Biochemist: The target is sarcosine oxidase subunit gamma from Actinomycetota: MSRLAAHGVSVDVPAGWEAELSTQPDPAMLDSSLESSDASLVVVHAANFSLPAERGDYGSGAVEIMDRGGIFAALIEFDGASAKSKLFAHEGFPTRLEPADFAPDQLHLSLPGQAGLQQFFHMGSRAFCLYTVIGSYSMRNLLVPELNRMLSGMSIG

The starting minibinder is: MKKEMRYELDDDREIIIYSEDGKLTMIIYSPNENKELKKKEFDNDISWMSVLQFAIPQYLEELKK

Modelled complex:
């Protein structure tokens, strides 16, 4: 088991998992009309398979190579002003996801057999989305408990 | 037409992100006013999550004014 820690985010990486903790560019770099921010927005990617070096923040590049037993998770930070919105109103890191809440229509990229879950939440003044994809909806009762064990090793703050 | 995601931001503000012909569009919408408050079209290389991150700071700033 290895550990990643930066920017108030900690990840215990179990055997058989790979994870990366990084930061995203300021949103103003995407469009010059946006106000820039000094805050570094954290991104954690985790998977029970090898993460491709070239992948998108929602898992494009990774979820396409994932087999039926694969799990991909992204923890993505939003600007702190977002923490006050209704979208992020739930307080607390979601460490116990339910298999029944996973669905194909939660996926940003719809691939056959896959299912996902998006959960928006805040931790104090910080806003996050936990986006997770499982390799097969039919195996959700097996895969979601494995995902929850990974999530239990994550903390913010 | 295409894949669409909707995120309820507050009581009268909704973010709509959809793709059409390989191009992502973000809309900030007011259901009560039945009105698009802001619309932005993006190039093909921008991810869904980056579009969502772009919309939320703009909407929250507008609420403060």
């Amino acid at each position: 088991m290895s550990r990643l820690a930066a920017h108030g985010v900690s990840v215990d990486v179990p055997a058989g998992w790979e994870a990366e903790l990084s930061t995203q560019p300021d949103p103003a770099m995407l469009d010059s009309s946006l106000e820039s921010s000094d805050a570094s927005l954290v991104v954690v990617h985790a998977a029970n398979f090898s993460l491709p070096a070239e992948r998108g923040d929602y898992g494009s590049g990774a979820v396409e190579i994932m087999d039926r037993g694969g799990i991909f998770a992204a923890l993505i930070e939003f600007d702190g002003a977002s923490a006050k919105s209704k979208l992020f109103a739930h307080e607390g890191f979601p460490t116990r996801l339910e298999p029944a809440d996973f669905a194909p229509d939660q996926l940003h990229l719809s691939l056959p057999g896959q299912a996902g879950l998006q959960q928006f939440f805040h931790m104090g003044s910080r806003a996050f989305c936990l986006y997770t994809v499982i390799g097969s909806y039919s195996m959700r009762n097996l895969l979601v408990p494995e995902l929850n064990r990974m999530l239990s090793g994550m903390s913010i703050g | 037409m295409k894949k669409e995601m909707r995120y309820e931001l507050d009581d009268d503000r909704e973010i709509i992100i959809y793709s059409e012909d390989g191009k992502l569009t973000m809309i900030i919408y007011s259901p009560n006013e039945n009105k698009e408050l802001k619309k932005k079209e993006f190039d093909n290389d921008i991810s869904w999550m980056s579009v969502l991150q772009f919309a939320i700071p703009q909407y929250l700033e507008e609420l403060k004014k």

Structural biologist: Every structure and outcome here comes from computation, not from measurement.

Biochemist: Are K3H and M49R likely to harm binding?

Structural biologist: Yes, likely harmful. Strand residue K3 originally hydrogen-bonds to target L107 and S110, while helix residue M49 rests against target I76, F78 and C129. The mutant has no reliable placement, so we keep the starting design.

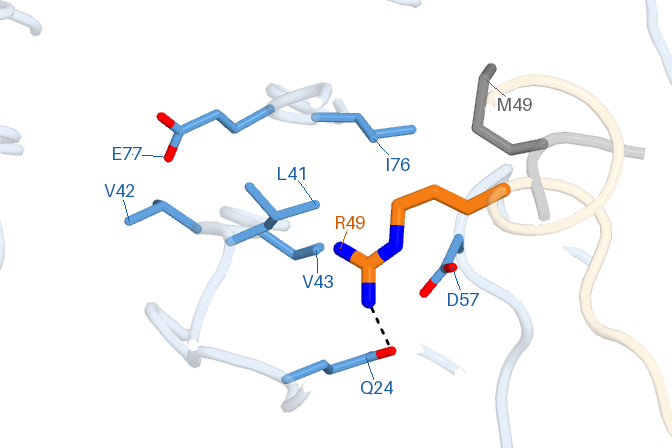
M49R near target Q24, D57 and I76, with the old side chain gray, the new orange and target residues blue. These views use one predicted model apiece and draw its polar contacts as dashes; the discussion ignores those that don't recur across predictions.

Biochemist: Are L52A and F54M predicted to strengthen or weaken binding?

Structural biologist: Predicted to weaken it. On the helix, L52 meets target F78 and F120, and F54 meets target D31 and L34. The mutant's position is uncertain, but alanine probably leaves hydrophobic surface uncovered.

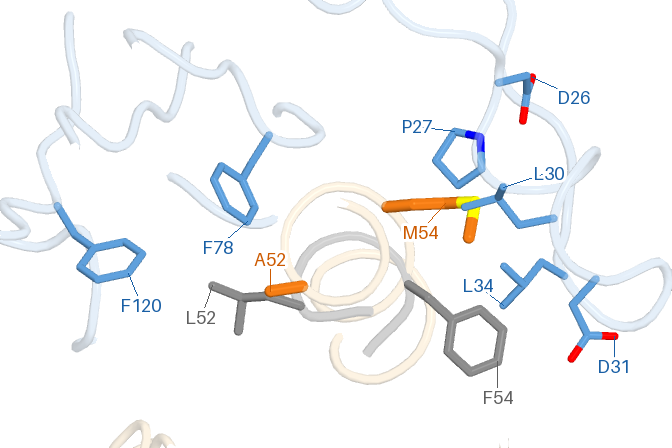
L52A and F54M overlaid on the earlier pose, near target L34, F78 and F120.

Biochemist: What are K3H, M49R and P57N likely to do?

Structural biologist: Likely enhance binding greatly, making this the working design. R49 keeps methionine's packing on target I76 and F78, adding a salt bridge to target D57. H3 lies against target L109 and S110. Only P57N separates this from the first mutant, yet N57 makes no stable contact. Removing proline may relax the helix, whose Q53 now hydrogen-bonds to target D79 and S82.

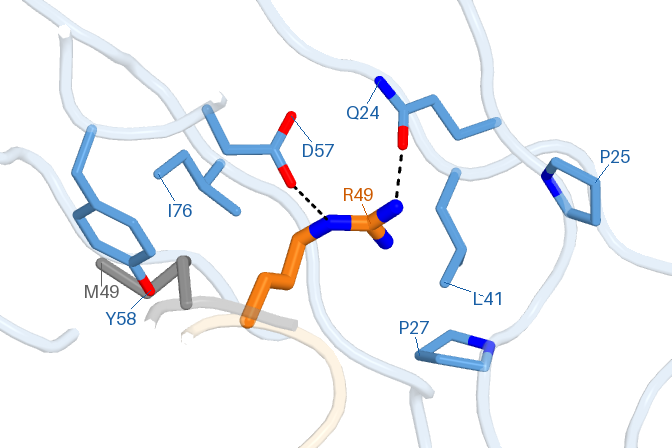
M49R among target Q24, D57, Y58 and I76.

Biochemist: Do E8R, R49E and V51D give better predicted affinity than the working design?

Structural biologist: No, far poorer, with no dependable pose. Binder E8 pairs with target K86, and binder R49 with target D57, so both charge reversals probably turn attraction into repulsion. V51 has no lasting contact to lose.

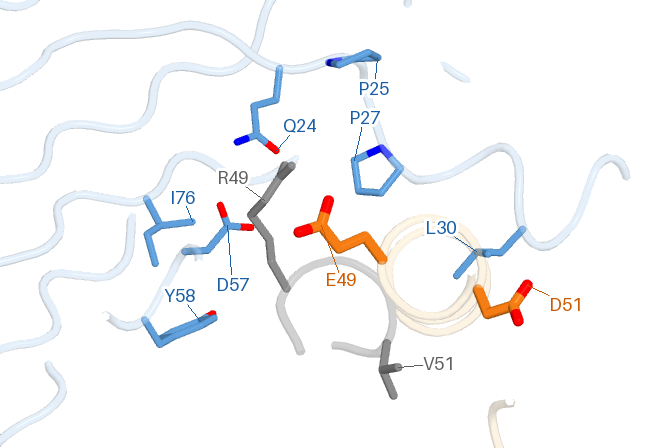
R49E and V51D overlaid on the earlier pose, near target Q24, D57 and Y58.

Biochemist: Are M1G and D10S expected to improve binding, or are they a liability?

Structural biologist: They're expected to improve it greatly, and we keep both. The local contacts don't explain why: binder position 1 stays free, and strand position 10 only grazes target K86 either way. Elsewhere, binder H3 shifts onto target L107 and H108.

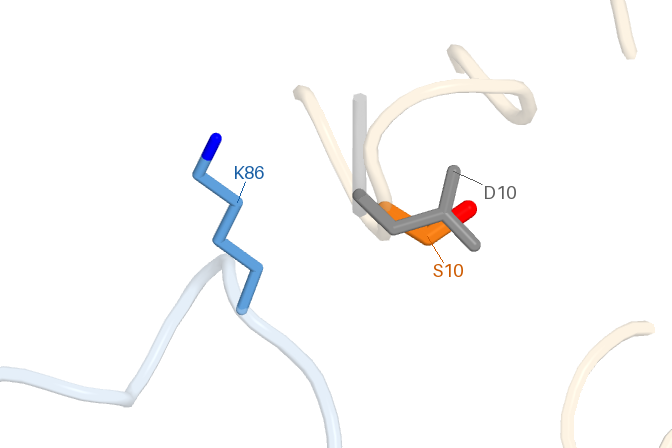
D10S beside target K86.

Biochemist: Are D11E, R49S and Q53L likely to be harmful?

Structural biologist: Yes, likely very harmful. Loop residue 11 loses its salt bridge to target K86. Serine 49 hydrogen-bonds to target D57 but no longer reaches I76 or F78. Leucine 53 still touches target F78 but cannot make glutamine's side-chain hydrogen bonds.

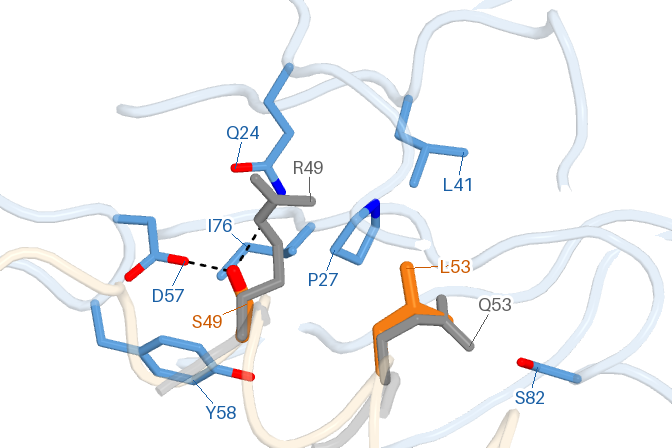
R49S and Q53L near target D57, Y58 and S82.

Biochemist: Are S10N, Q53H and L60F predicted to strengthen or weaken binding?

Structural biologist: Predicted to weaken it sharply, leaving the binder's position unresolved. In the working design, S10 only brushes target K86, L60 rests on target A81, and Q53 hydrogen-bonds to target S82 and the D79 backbone. A rigid histidine may miss those partners.

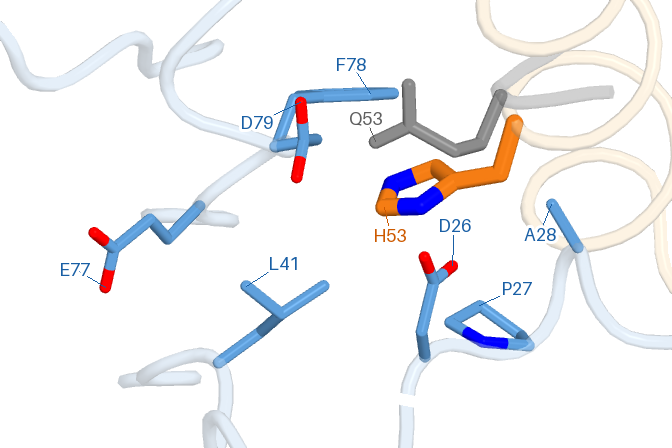
Q53H near target E77, F78 and D79.

Biochemist: What are Y7I, L52F and Q53H likely to do?

Structural biologist: Likely diminish binding greatly, again without a trustworthy pose. Strand residue Y7 covers target L87 and F120 and hydrogen-bonds to H108, which isoleucine's side chain cannot do. Phenylalanine 52 may crowd target F78 and F120, and Q53's bonds are at risk too.

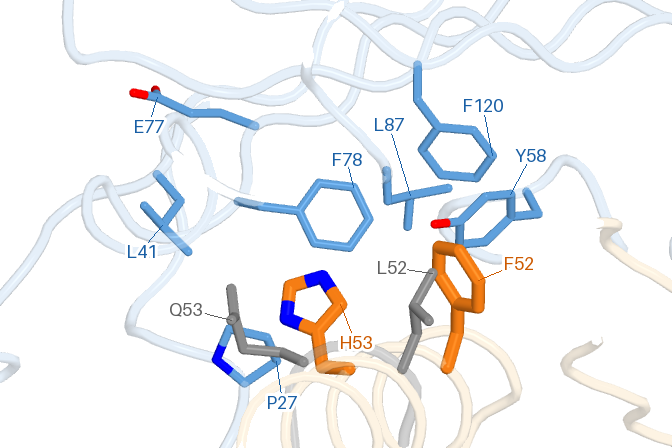
L52F and Q53H near target F78, L87 and F120.

Biochemist: Do Y7R and S50E give better predicted affinity?

Structural biologist: No, much poorer. Arginine still lies against target L87 and F120 but loses the H108 hydrogen bond, and its charge probably suits that greasy patch poorly. Helix position 50 loses only a glancing contact with target P27.

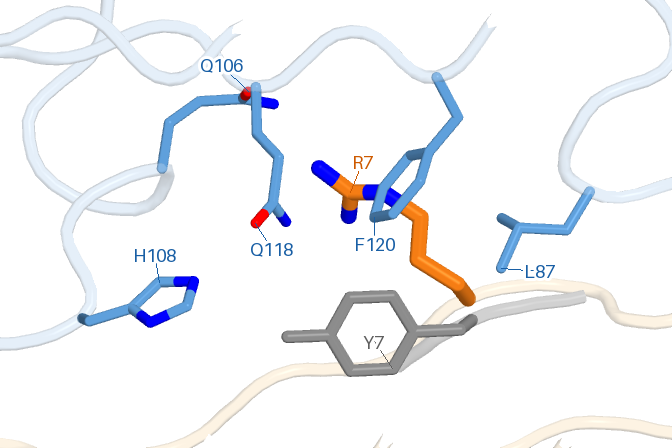
Y7R near target L87, H108 and F120.

Biochemist: Are Q53H and N57Q a predicted improvement or a liability?

Structural biologist: A large predicted liability, with no convincing placement. Binder N57 has no regular partner, so suspicion falls on losing Q53's hydrogen bonds. Every Q53H mutant so far lacks a clear pose, though none carries it alone.

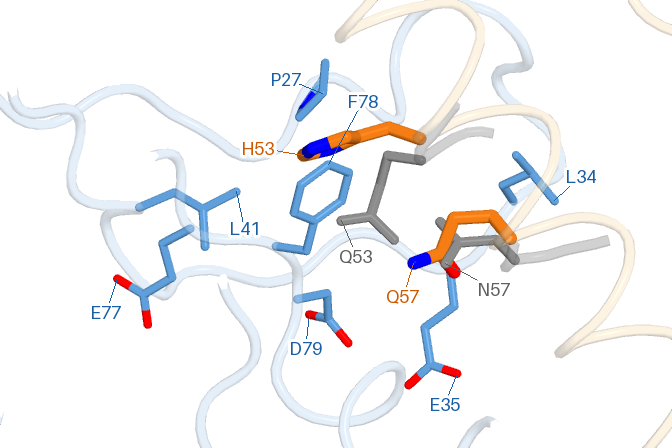
Q53H and N57Q near target P27, F78 and D79.

Biochemist: Are H3K, R49M and N57P likely to be harmful?

Structural biologist: Yes, likely very harmful. With these starting residues restored, K3 keeps only a bond to the target's L107 backbone, and M49 touches only target Y58, losing the salt bridge. Proline 57 skims target S82, and binder Q53 lets go of target D79, consistent with a disturbed helix.

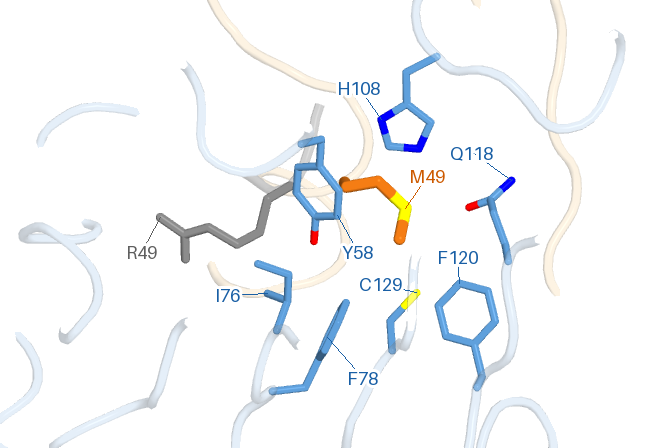
R49M near target Y58, I76 and F78.

Biochemist: Are L9Q and R49F predicted to strengthen or weaken binding?

Structural biologist: Predicted to weaken it greatly. Strand position 9 loses its backbone hydrogen bond with target K86 and its snug contact with L87. Phenylalanine 49 keeps arginine's packing partners but cannot form a salt bridge with target D57.

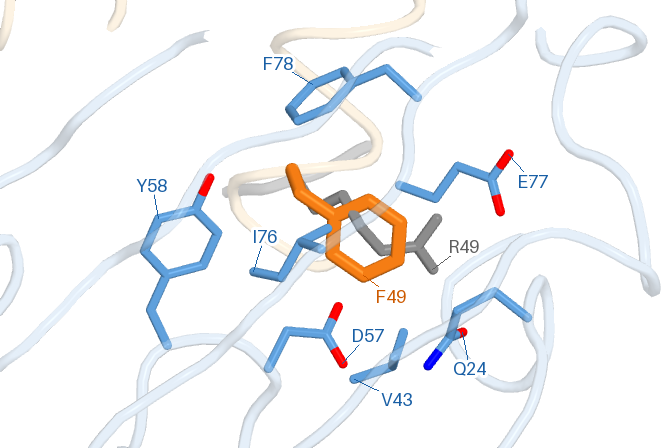
R49F among target D57, Y58, I76 and F78.

Biochemist: What are L9M, R49F and L60F likely to do?

Structural biologist: Likely diminish binding sharply. Methionine preserves L9's contacts, and F60 extends from target A81 to S82. But position 49 again loses its salt bridge, and binder Q53 loses its bond to target S82. Packing apparently doesn't replace these polar links.

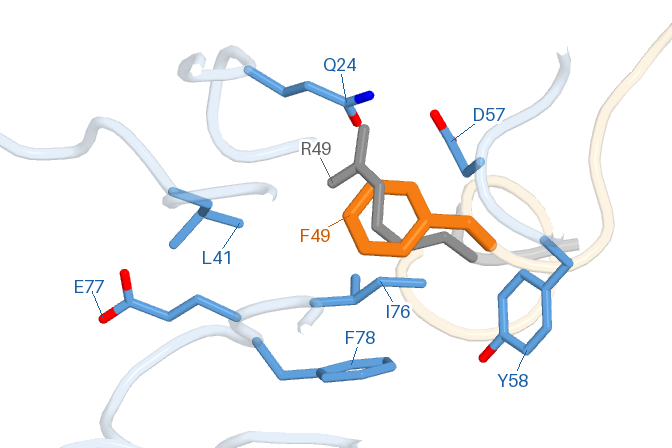
R49F near target Q24, D57 and F78.

Biochemist: Do S50Y and L60T give better predicted affinity?

Structural biologist: No, far poorer. Tyrosine gains a hydrogen bond to target D31, but threonine scarcely reaches target A81, where leucine sits firmly. Lost hydrophobic contact or awkward tyrosine bulk could be responsible.

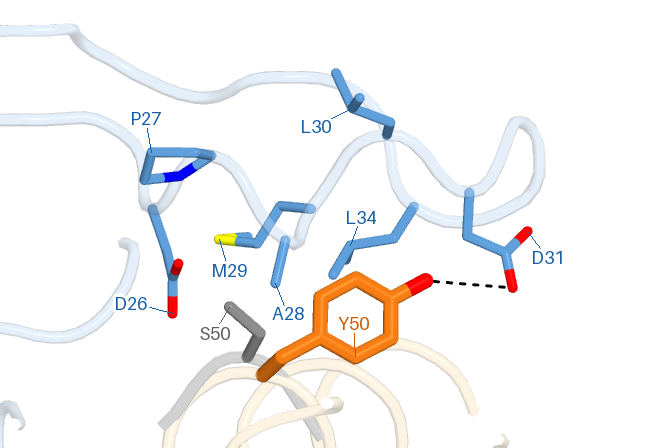
S50Y near target P27, L30 and D31.

Biochemist: Are S10H, R49N and Q53M expected to help, or are they a liability?

Structural biologist: A severe predicted liability, and the pose is uncertain. S10 has little contact to lose, but asparagine lacks R49's reach and charge for target D57, and methionine lacks Q53's amide for target D79 and S82.

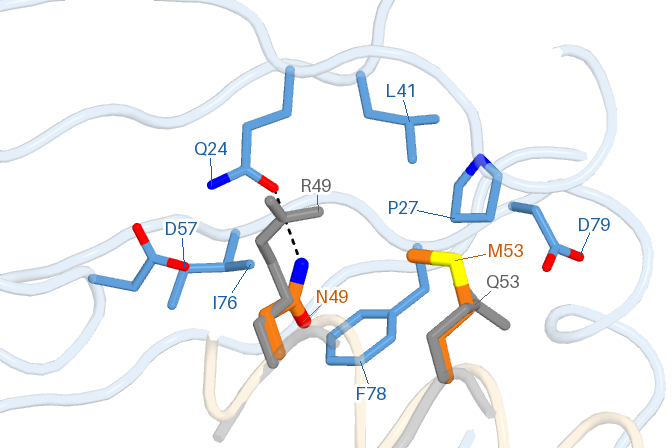
R49N and Q53M near target D57, F78 and D79.

Biochemist: Are A55G and Y59F likely to be harmful?

Structural biologist: No, likely beneficial, and both join the working design. Helix position 55 makes no persistent contact before or after, and F59 rests on target S85 as tyrosine does. Binder L9 now also meets S85, but the contacts offer little explanation beyond that.

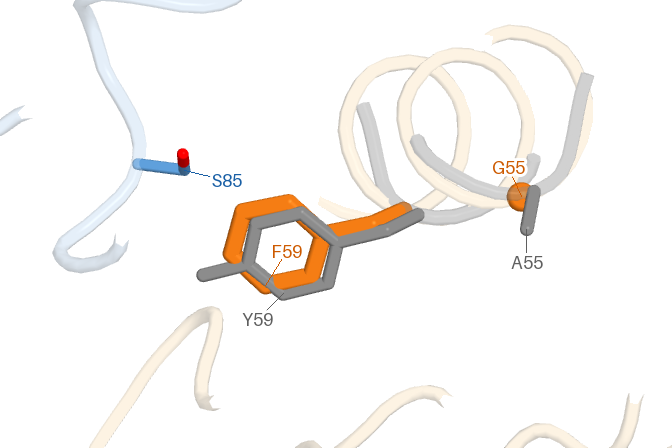
A55G and Y59F with target S85.

Biochemist: Are M5N and N44L predicted to strengthen or weaken binding?

Structural biologist: Predicted to weaken it. Strand position 5 trades packing against target Q106 for a hydrogen bond to Q118. Loop position 44 stays out of contact.

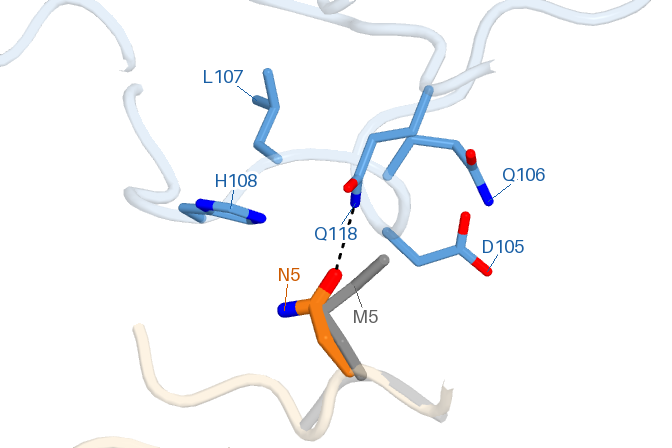
M5N near target Q106, H108 and Q118.

Biochemist: What are M5N and R13Y likely to do?

Structural biologist: Likely diminish binding. N5 makes the same trade, while binder position 13, on the second strand, engages nothing either way. The new bond may not repay the cost of stripping water from polar groups.

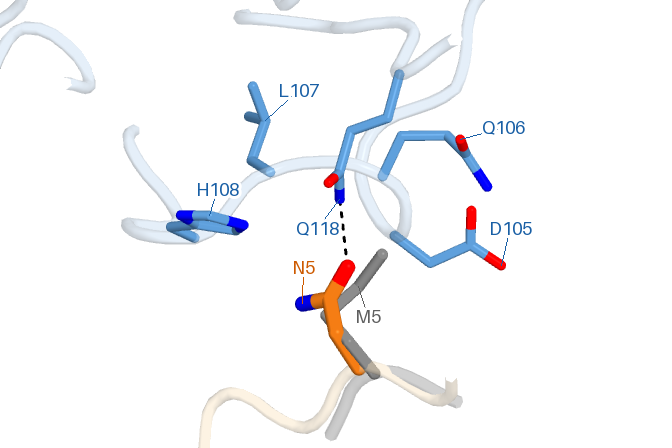
M5N beside target Q106, L107 and Q118.

Biochemist: Do M5N, D43P and L60F give better predicted affinity?

Structural biologist: No, poorer. N5 again leaves target Q106 for Q118, and loop position 43 remains unengaged. F60 spreads from target A81 to S82, K84 and S85, while binder F59 loses S85. M5N is the recurring suspect, though never isolated.

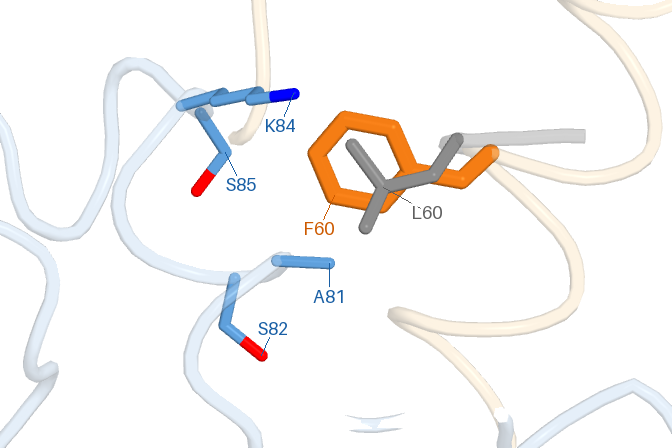
L60F near target A81, S82, K84 and S85.

Biochemist: Which design comes out best overall?

Structural biologist: The one carrying M1G, K3H, D10S, M49R, A55G, P57N and Y59F. It has a confidently modelled interface and far better predicted binding than the start: GKHEMRYELSDDREIIIYSEDGKLTMIIYSPNENKELKKKEFDNDISWRSVLQFGINQFLEELKK

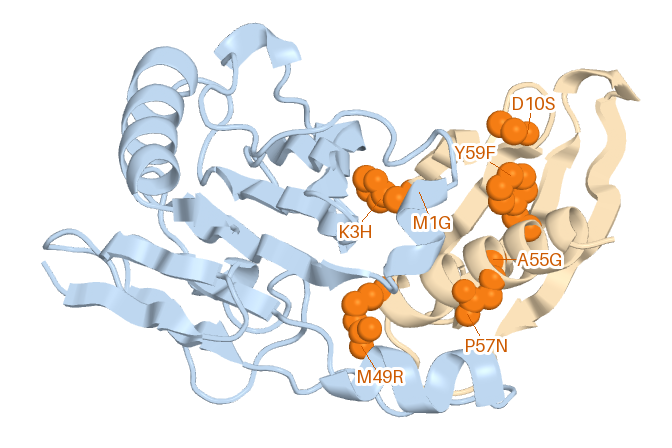
The final complex, target pale blue and binder pale orange, with changed side chains as orange spheres.

Biochemist: What does this target want from a binder?

Structural biologist: The predictions favor a strand and a helix sharing a hydrophobic patch, with polar anchors around it. On the binder's strand, they favor H3 near target H108 and S110, methionine at 5 against Q106, and aromatic Y7 over L87 and F120. Binder E8 and L9 pair backbones with target L87 and K86, while acidic E8 and D11 meet K86's charge.

On the helix, they favor arginine at 49, long enough to cover target I76 and F78 and charged to pair with D57, and glutamine at 53 for target D79 and S82. Hydrophobic binder residues complete the surface: W48 on target Y58 and H108, L52 on F78 and F120, I56 on F88, F59 on S85 and L60 on A81.

They disfavor proline at binder position 57, reversed charges at 8 and 49, replacing Q53, resizing L52, and trading packing for a stray hydrogen bond. Because the mutations come in groups, most of these single-residue preferences remain inferences.